Antibody variants against a Holdemania DUF3842 protein

The target is a DUF3842 family protein from Holdemania, possibly a single domain of it, and the binder is an antibody Fv.

Target sequence: MKKDAPLVVVIDGQGGMIGRKLCDQLLEGKPDLSLLALGTNSAATSAMLKGKAKQGATGENPVLVAARRAAVIAGPASIVVADSMLGEITPKMASAIGQSEAEKVLIPLNRCGILIAGVQDCPVDELIEKAAAMILKLIA

Starting heavy and light chains: VH: QVQLVESGAEVKKPGSSVKVSCKASGGLKRFSVYSWVRQAPGRGLEWMGRFLPSRGTANYAQNFPGRVTITADKSTSTVYMELRSLTSDDTAVYYCARSIIPDELTVWGQGTMVTVSS VL: AIRMTQSPSTLSASVGDRVTITCRASQTIDIFLAWYQQKPGKAPKLLIYDATTLQSGVPSRFSGSGSGTEFTLTISSLQPDDFATYYCQQFDSDRRFTFGQGTRLEIK

Structure prediction before any mutation:
């Protein structure tokens, strides 16, 4: 990691497809982006690393450490909800993400007991695209 | 490379206040953290506080109870540290310093000597 | 606030010596500790962050170790350029980033 560049941390679980698509769009828009892909499980990490992301790690402790270092944390909104993703997001992970001074760019999926008021029905790919654009603008 | 340029040396009387400025070349970046650190002659480094422009928040050392205010002006790319109720114990070099989150201090200003004497 | 205590306060050593400087936190700070070097009349320079990670451009004779409450800075073979004062600084989540009192490394 370069100390003098803002770090973007993408967190995803389950199959990792939201995280992978987000990483790919970020690196397409800024190929020299400092990016870390964190999976709550090894399948999610693998999925993200099969795309453009070059660095990744799996599990609770990588999320706890990265949350202290990140300038931006991004992923599905469930990453800030304890015990979400069938328990893959632990209470410690959710707390570390929420307490981080990083900007949180969250993809608002209305599922699994998470309802986000004011969010229009959009295809998930459109939400990922908007998140990537927002992140790229923040780090410009 | 980002540079931090501090205002010039100051001589102050006890009981007054001082406001030191720190101009960041290239502007106040969203993810930069600006800290103030002082060092009395022959003494160690003393962290005074930090300011995070993206959130507009500051955190202060407990050993300056109510005496320190850190602010910023984005339009002039300048961070300020004000120290009130000065005593001779406040005679020191005052450094501004910058990091990208997290707050390890990678870029330092040249230091501003503040002398408090009657 | 978390207090950081360095030892020793002053260390006399010769070129070629292996030296260690310790830093103790009053409560756990996990790995969130940095080491700085300061020469007279100059601003401090970052050596190590996250307890063990060497900052770019810092010679490999410098190393850091520890986690939790006990941390060490080691210089494996002291060079003339290394006579300076060394500080640790903690970066705990309360965002009050206190320094240790410093260790002056002097030529013997």
């Amino acid at each position: 990691m370069k100390k003098d560049a803002p770090l973007v941390v993408v967190i995803d679980g389950q199959g990792g497809m939201i995280g992978r698509k987000l990483c790919d769009q970020l690196l397409e828009g800024k190929p020299d982006l400092s990016l870390l892909a964190l999976g709550t499980n090894s399948a999610a990490t693998s999925a993200m690393l099969k795309g453009k992301a070059k660095q990744g790690a799996t599990g609770e402790n990588p999320v706890l450490v990265a949350a202290r270092r990140a300038a931006v944390i991004a992923g599905p909104a469930s990453i800030v909800v304890a015990d979400s993703m069938l328990g893959e997001i632990t209470p410690k992970m959710a707390s570390a993400i929420g307490q981080s001074e990083a900007e949180k760019v969250l993809i608002p999926l209305n599922r699994c007991g998470i309802l986000i008021a004011g969010v229009q029905d959009c295809p998930v790919d459109e939400l990922i695209e908007k998140a990537a654009a927002m992140i790229l603008k923040l780090i410009a | 490379q980002v540079q931090l340029v501090e205002s010039g040396a100051e001589v102050k009387k006890p009981g007054s206040s001082v406001k030191v400025s720190c101009k960041a070349s290239g502007g106040l970046k969203r993810f930069s953290v600006y800290s103030w650190v002082r060092q009395a002659p022959g003494r160690g480094l003393e962290w005074m506080g930090r300011f995070l422009p993206s959130r507009g928040t500051a955190n202060y050392a407990q050993n300056f109870p109510g005496r320190v205010t850190i602010t910023a002006d984005k339009s002039t790319s300048t961070v300020y540290m004000e120290l009130r109720s000065l005593t001779s114990d406040d005679t020191a070099v005052y450094y501004c310093a910058r990091s990208i989150i997290p707050d390890e201090l990678t870029v330092w200003g040249q230091g501003t000597m503040v002398t408090v004497s009657s | 606030a978390i207090r950081m205590t360095q030892s020793p306060s002053t260390l006399s050593a010769s070129v070629g010596d292996r030296v260690t400087i310790t830093c103790r936190a009053s409560q756990t700070i996990d790995i969130f500790l940095a080491w700085y070097q300061q020469k007279p009349g100059k601003a401090p320079k970052l050596l190590i962050y996250d307890a063990t990670t060497l900052q770019s451009g810092v010679p490999s004779r410098f190393s850091g170790s520890g986690s939790g409450t006990e941390f060490t800075l080691t210089i494996s073979s002291l060079q003339p350029d290394d006579f300076a004062t060394y500080y640790c600084q903690q970066f705990d989540s309360d965002r009050r980033f206190t320094f240790g009192q410093g260790t002056r490394l002097e030529i013997k």

The site spans the target's N-terminal loop around K3, a helix carrying R68 and R69, the stretch from Q99 to K104, and C-terminal L138 and I139. Numbering is sequential along each chain, without an antibody numbering scheme. All structures are predicted, and the binding outcomes are computed from them rather than measured. Each variant is compared with the parent sequence, the best design so far.

Is the light-chain F32L and D50Q variant likely to gain or lose affinity? F32 rests against target R68, and D50 forms a salt bridge with target R69.

Result: Likely to lose a great deal. The complex cannot be modelled reliably. Losing an aromatic face, a charge pair or both may be responsible.

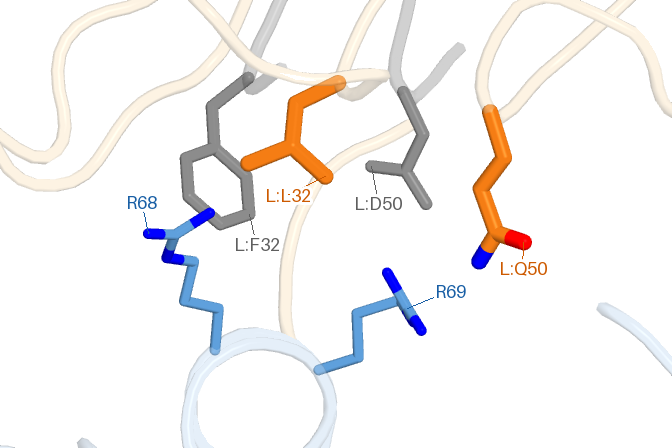
Light-chain F32L and D50Q beside target R68 and R69, with old side chains gray, new ones orange and target residues blue. Only one of the repeated predictions is pictured each time, with dashes for its possible hydrogen bonds; the text follows the consensus of the predictions, so the two can differ.

Is the light-chain S93G variant predicted to bind more tightly than the parent sequence? S93 only grazes target R68.

Result: No, about as tightly. Glycine also grazes that arginine, suggesting the serine side chain contributes little. The parent sequence stays.

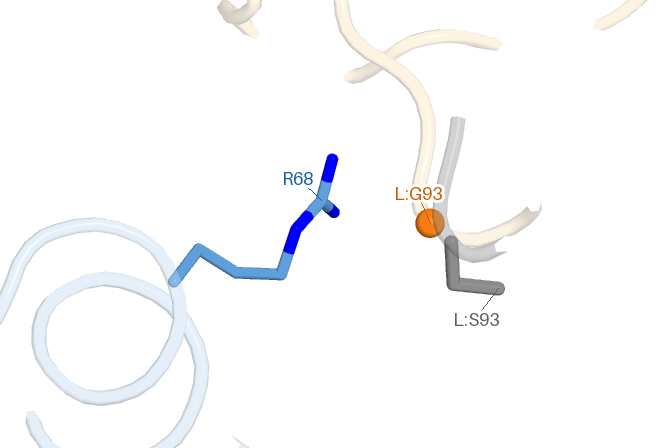
Light-chain S93G near target R68.

Do heavy-chain S54R and light-chain D50P reduce predicted binding? S54 has no stable contact, while D50 pairs with target R69.

Result: Yes, they reduce it. The new arginine bridges to target E103 and hydrogen-bonds to the target E101 backbone, but the proline makes no lasting contact, and heavy-chain L52 and R55 lose contacts with target E101. These losses probably outweigh the gains.

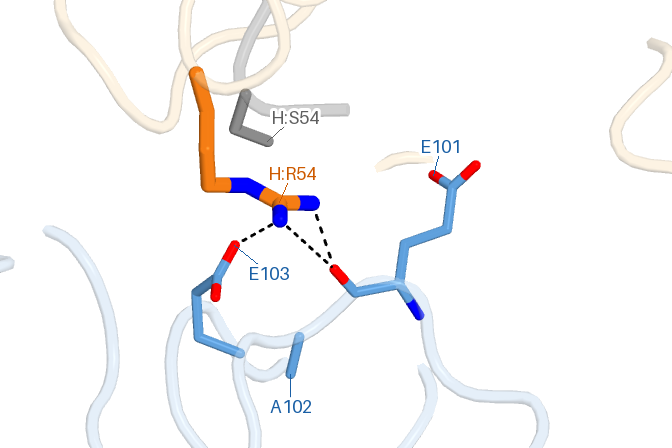
Heavy-chain S54R with target E101, A102 and E103.

Which better describes the light-chain D92K variant in the model: a stronger binder or a weaker one? D92 brushes target R68.

Result: A weaker predicted binder. Lysine makes equally slight contact, so contacts alone do not explain the loss. A positive charge near the target's arginine may be unfavorable.

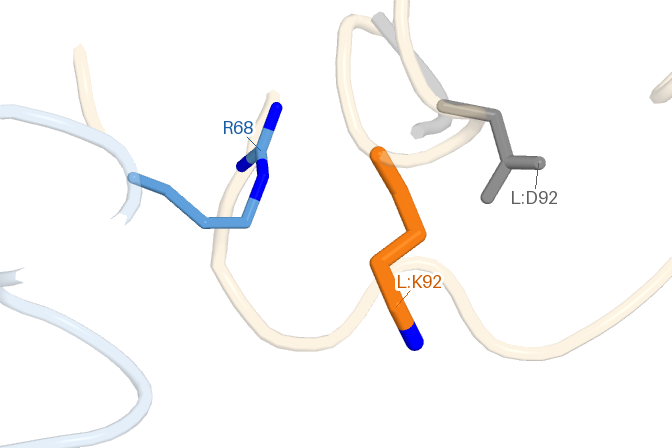
Light-chain D92K near target R68.

Assess whether heavy-chain L52I with light-chain Y49L and F91V is likely to gain or lose affinity. L52 lies against target E101, Y49 against target K3, and the F91 backbone hydrogen-bonds to target R68.

Result: Likely to lose heavily, with no dependable modelled complex. Removing two aromatic rings could hollow out the interface, though no single replacement can be blamed.

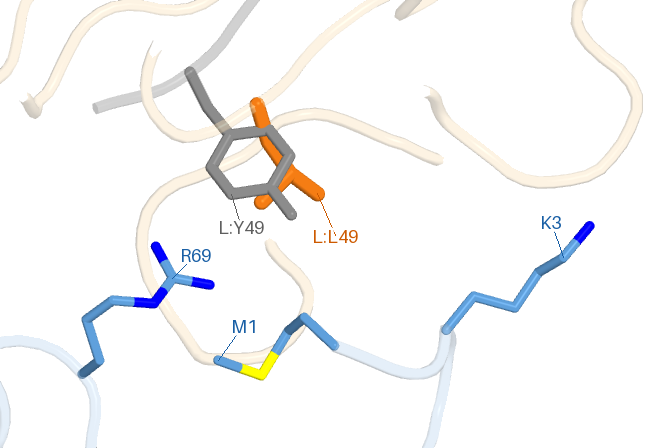
Light-chain Y49L with target M1, K3 and R69.

Is the heavy-chain R55H and I100E variant expected to bind more tightly? R55 hydrogen-bonds to the backbone of target E101 and A102, close to positively charged target K104. I100 touches target D4, and its backbone bonds to target K3.

Result: No, far less tightly, and the predicted placement is uncertain. Histidine lacks arginine's reach, and glutamate may be repelled by target D4.

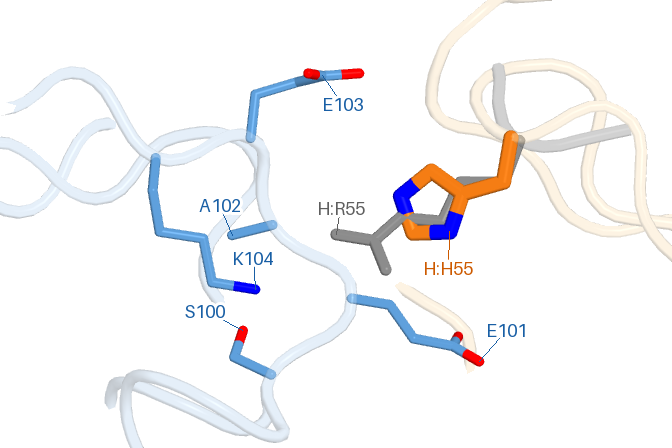
Heavy-chain R55H with target S100 through K104.

Do heavy-chain I101Q and E104D reduce predicted binding? I101 skims target R68, R69, A70 and E101, while E104 forms a salt bridge with target K3.

Result: No, they increase it, and this variant becomes the parent sequence. The glutamine hydrogen-bonds to the backbone of target K2 and A5 and leans on target K3. The shorter acid keeps its bridge, and heavy-chain D103 adds another to the same lysine. Together, the replacements seem to fit this polar loop better.

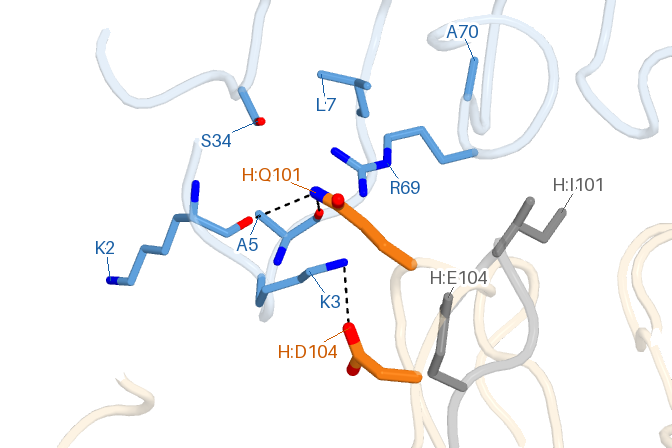
Heavy-chain I101Q and E104D with target residues including K2, K3, A5 and R69.

Is the variant with heavy-chain R55H and light-chain D50S a stronger or weaker predicted binder? R55 now bonds to the backbone of target S100, E101 and A102, and D50 still pairs with target R69.

Result: A weaker one. Histidine keeps only the backbone bond to target E101, and serine offers target R69 an uncharged hydrogen bond. Light-chain D30 also loses a salt bridge with target R68. Both sides of the site appear less firmly held.

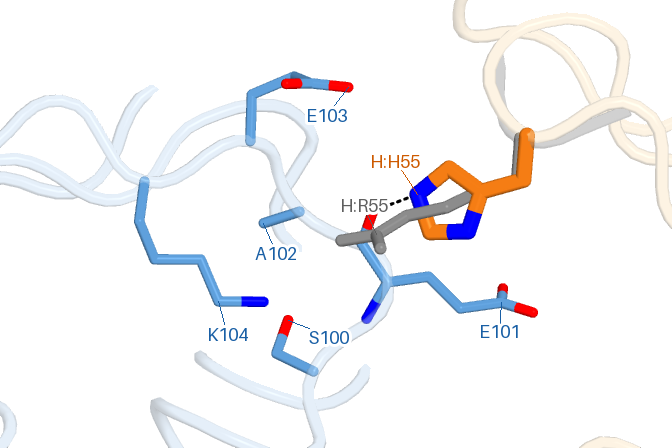
Heavy-chain R55H with target S100 through K104.

Assess whether heavy-chain D104T with light-chain F91R is likely to gain or lose affinity. D104 bridges to target K3, while F91 rests on target R68 and bonds to it through its own backbone.

Result: Likely to lose affinity. Threonine makes no stable contact, and heavy-chain Q101 and D103 also let go of target K3. The new arginine gains a hydrogen bond to the target R68 backbone but brings like charges together. Either effect could account for the decline.

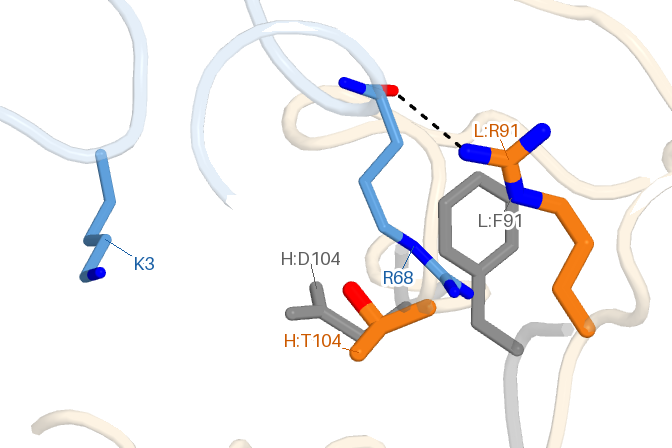
Light-chain F91R and heavy-chain D104T with target K3 and R68.

Does the variant with heavy-chain R55E and light-chain D92N bind more tightly in the prediction? R55 lies along the backbone of target S100 to A102, and the D92 backbone now hydrogen-bonds to target R68.

Result: No, much less tightly, and no trustworthy complex emerges. Glutamate cannot donate arginine's hydrogen bonds and may repel target E101, although asparagine could share the blame.

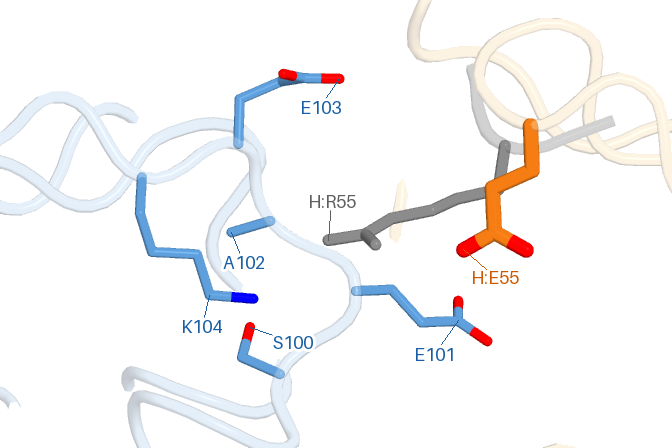
Heavy-chain R55E with target S100 through K104.

Does heavy-chain L52R reduce predicted binding? L52 sits against target E101.

Result: No, it increases it, and the replacement is carried forward. Arginine preserves the packing and adds a salt bridge with target E101. Its long stem and charged tip probably suit this glutamate better than a purely nonpolar side chain.

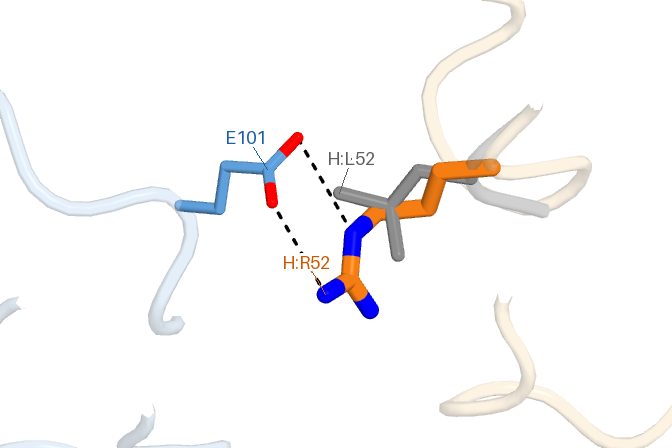
Heavy-chain L52R with target E101.

Which better describes heavy-chain F31Y and T106L with light-chain R95Y: a stronger predicted binder or a weaker one? F31 touches target P6, A71, L138 and I139, and T106 grazes target K3. R95 bridges to target E101 and bonds to the target Q99 backbone.

Result: Neither; it is predicted to bind equivalently, so the parent sequence stays. Heavy-chain Y31 keeps only target P6 and I139, while L106 meets target D4. Light-chain Y95 gives up the salt bridge but lies against target R68 and E101, bonding to the latter's backbone. Gains and losses may cancel.

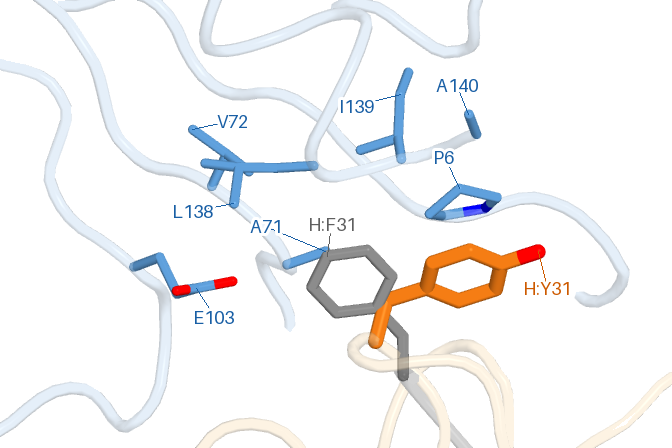
Heavy-chain F31Y with target residues including P6, A71, L138 and I139.

Assess whether heavy-chain F31Y and P53L with light-chain R95Y are likely to gain or lose affinity. F31 occupies the nonpolar patch around target P6 and I139, P53 has no stable contact, and R95 pairs with target E101.

Result: Likely to gain affinity, and all three enter the parent sequence. The tyrosines behave as in the previous variant, and leucine makes no lasting contact. However, heavy-chain R52 gains a bond to the target A70 backbone and heavy-chain S54 meets target E103, while heavy-chain R55 loses its backbone bonds. Removing proline may let the loop resettle, but P53L is never tested alone.

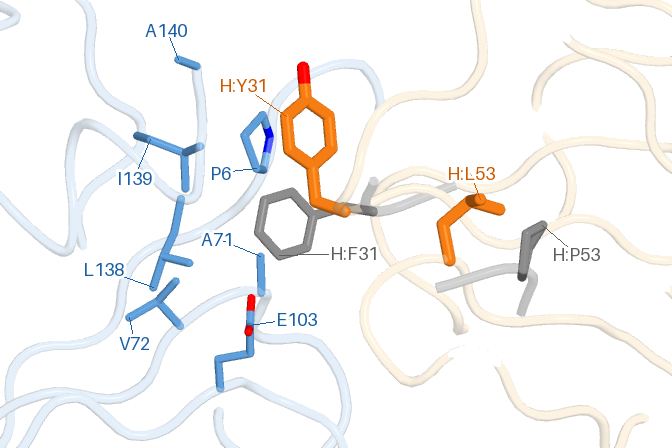
Heavy-chain F31Y and P53L with target residues including P6, E103 and I139.

Is the heavy-chain R30Y, L53Q and T106D variant expected to bind more tightly? R30 bridges to target E103 and touches target L138, L53 has no stable contact, and T106 skims target K3 and D4.

Result: No, less tightly. Tyrosine touches both of the arginine's partners but cannot form the salt bridge, and the other new residues make little or no contact. Heavy-chain R55 regains backbone bonds, while R52 and S54 lose their recently gained contacts. The missing charge pair and a shifted loop are plausible causes.

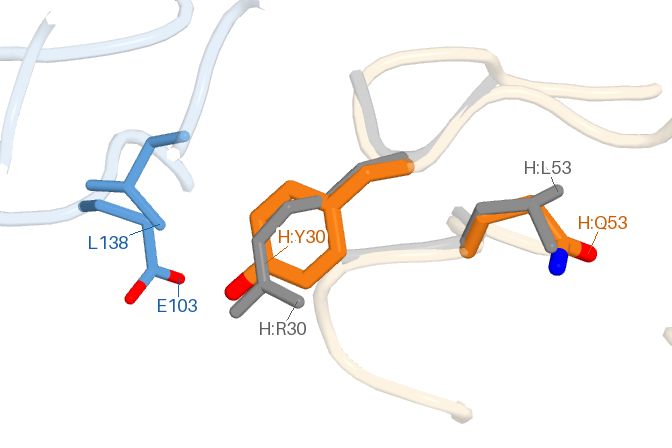
Heavy-chain R30Y and L53Q with target E103 and L138.

Do heavy-chain Y31F and R52L reduce predicted binding? Y31 touches target P6 and I139, while R52 bridges to target E101 and bonds to the target A70 backbone.

Result: Yes, they reduce it. Phenylalanine reaches more of the nonpolar patch, but leucine loses both polar interactions, and heavy-chain R30 loses its bridge to target E103. Given the earlier gain from L52R alone, losing that arginine is the likelier cause.

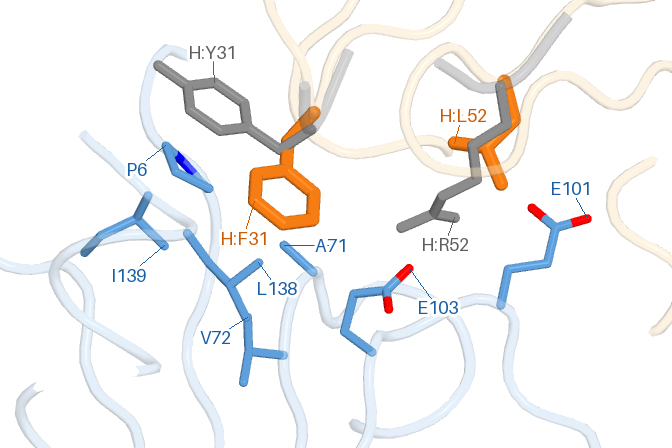
Heavy-chain Y31F and R52L with target residues including P6, E101, E103 and I139.

The best design carries heavy-chain F31Y, L52R, P53L, I101Q and E104D with light-chain R95Y. Its interface is modelled confidently, and its predicted binding is far better than that of the starting antibody.

Final heavy and light chains: VH: QVQLVESGAEVKKPGSSVKVSCKASGGLKRYSVYSWVRQAPGRGLEWMGRFRLSRGTANYAQNFPGRVTITADKSTSTVYMELRSLTSDDTAVYYCARSIQPDDLTVWGQGTMVTVSS VL: AIRMTQSPSTLSASVGDRVTITCRASQTIDIFLAWYQQKPGKAPKLLIYDATTLQSGVPSRFSGSGSGTEFTLTISSLQPDDFATYYCQQFDSDYRFTFGQGTRLEIK

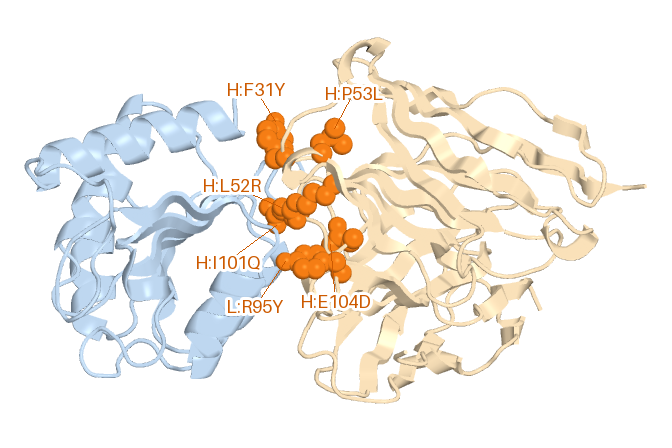
The final complex, with the target pale blue, the binder pale orange and side chains that differ from the start as orange spheres.

The predictions favor matching each charged patch of this target. Its acidic E101 and E103 suit heavy-chain arginines at 30, 50, 52 and 55, with the clearest evidence at 52. Its N-terminal loop suits heavy-chain Q101 for backbone hydrogen bonds and aspartates at heavy-chain 103 and 104 for target K3. Target R69 pairs with light-chain D50 and heavy-chain D103. Aromatic rings at light-chain 32, 91 and 95 cover target R68, light-chain Y49 meets target K3, and an aromatic at heavy-chain 31 covers target P6 and I139.

The predictions disfavor positive charge near target R68, as at light-chain 92 and possibly 91. They also caution against replacing light-chain D50 or heavy-chain R55, or shrinking the light-chain aromatics, although those changes appear only in combinations.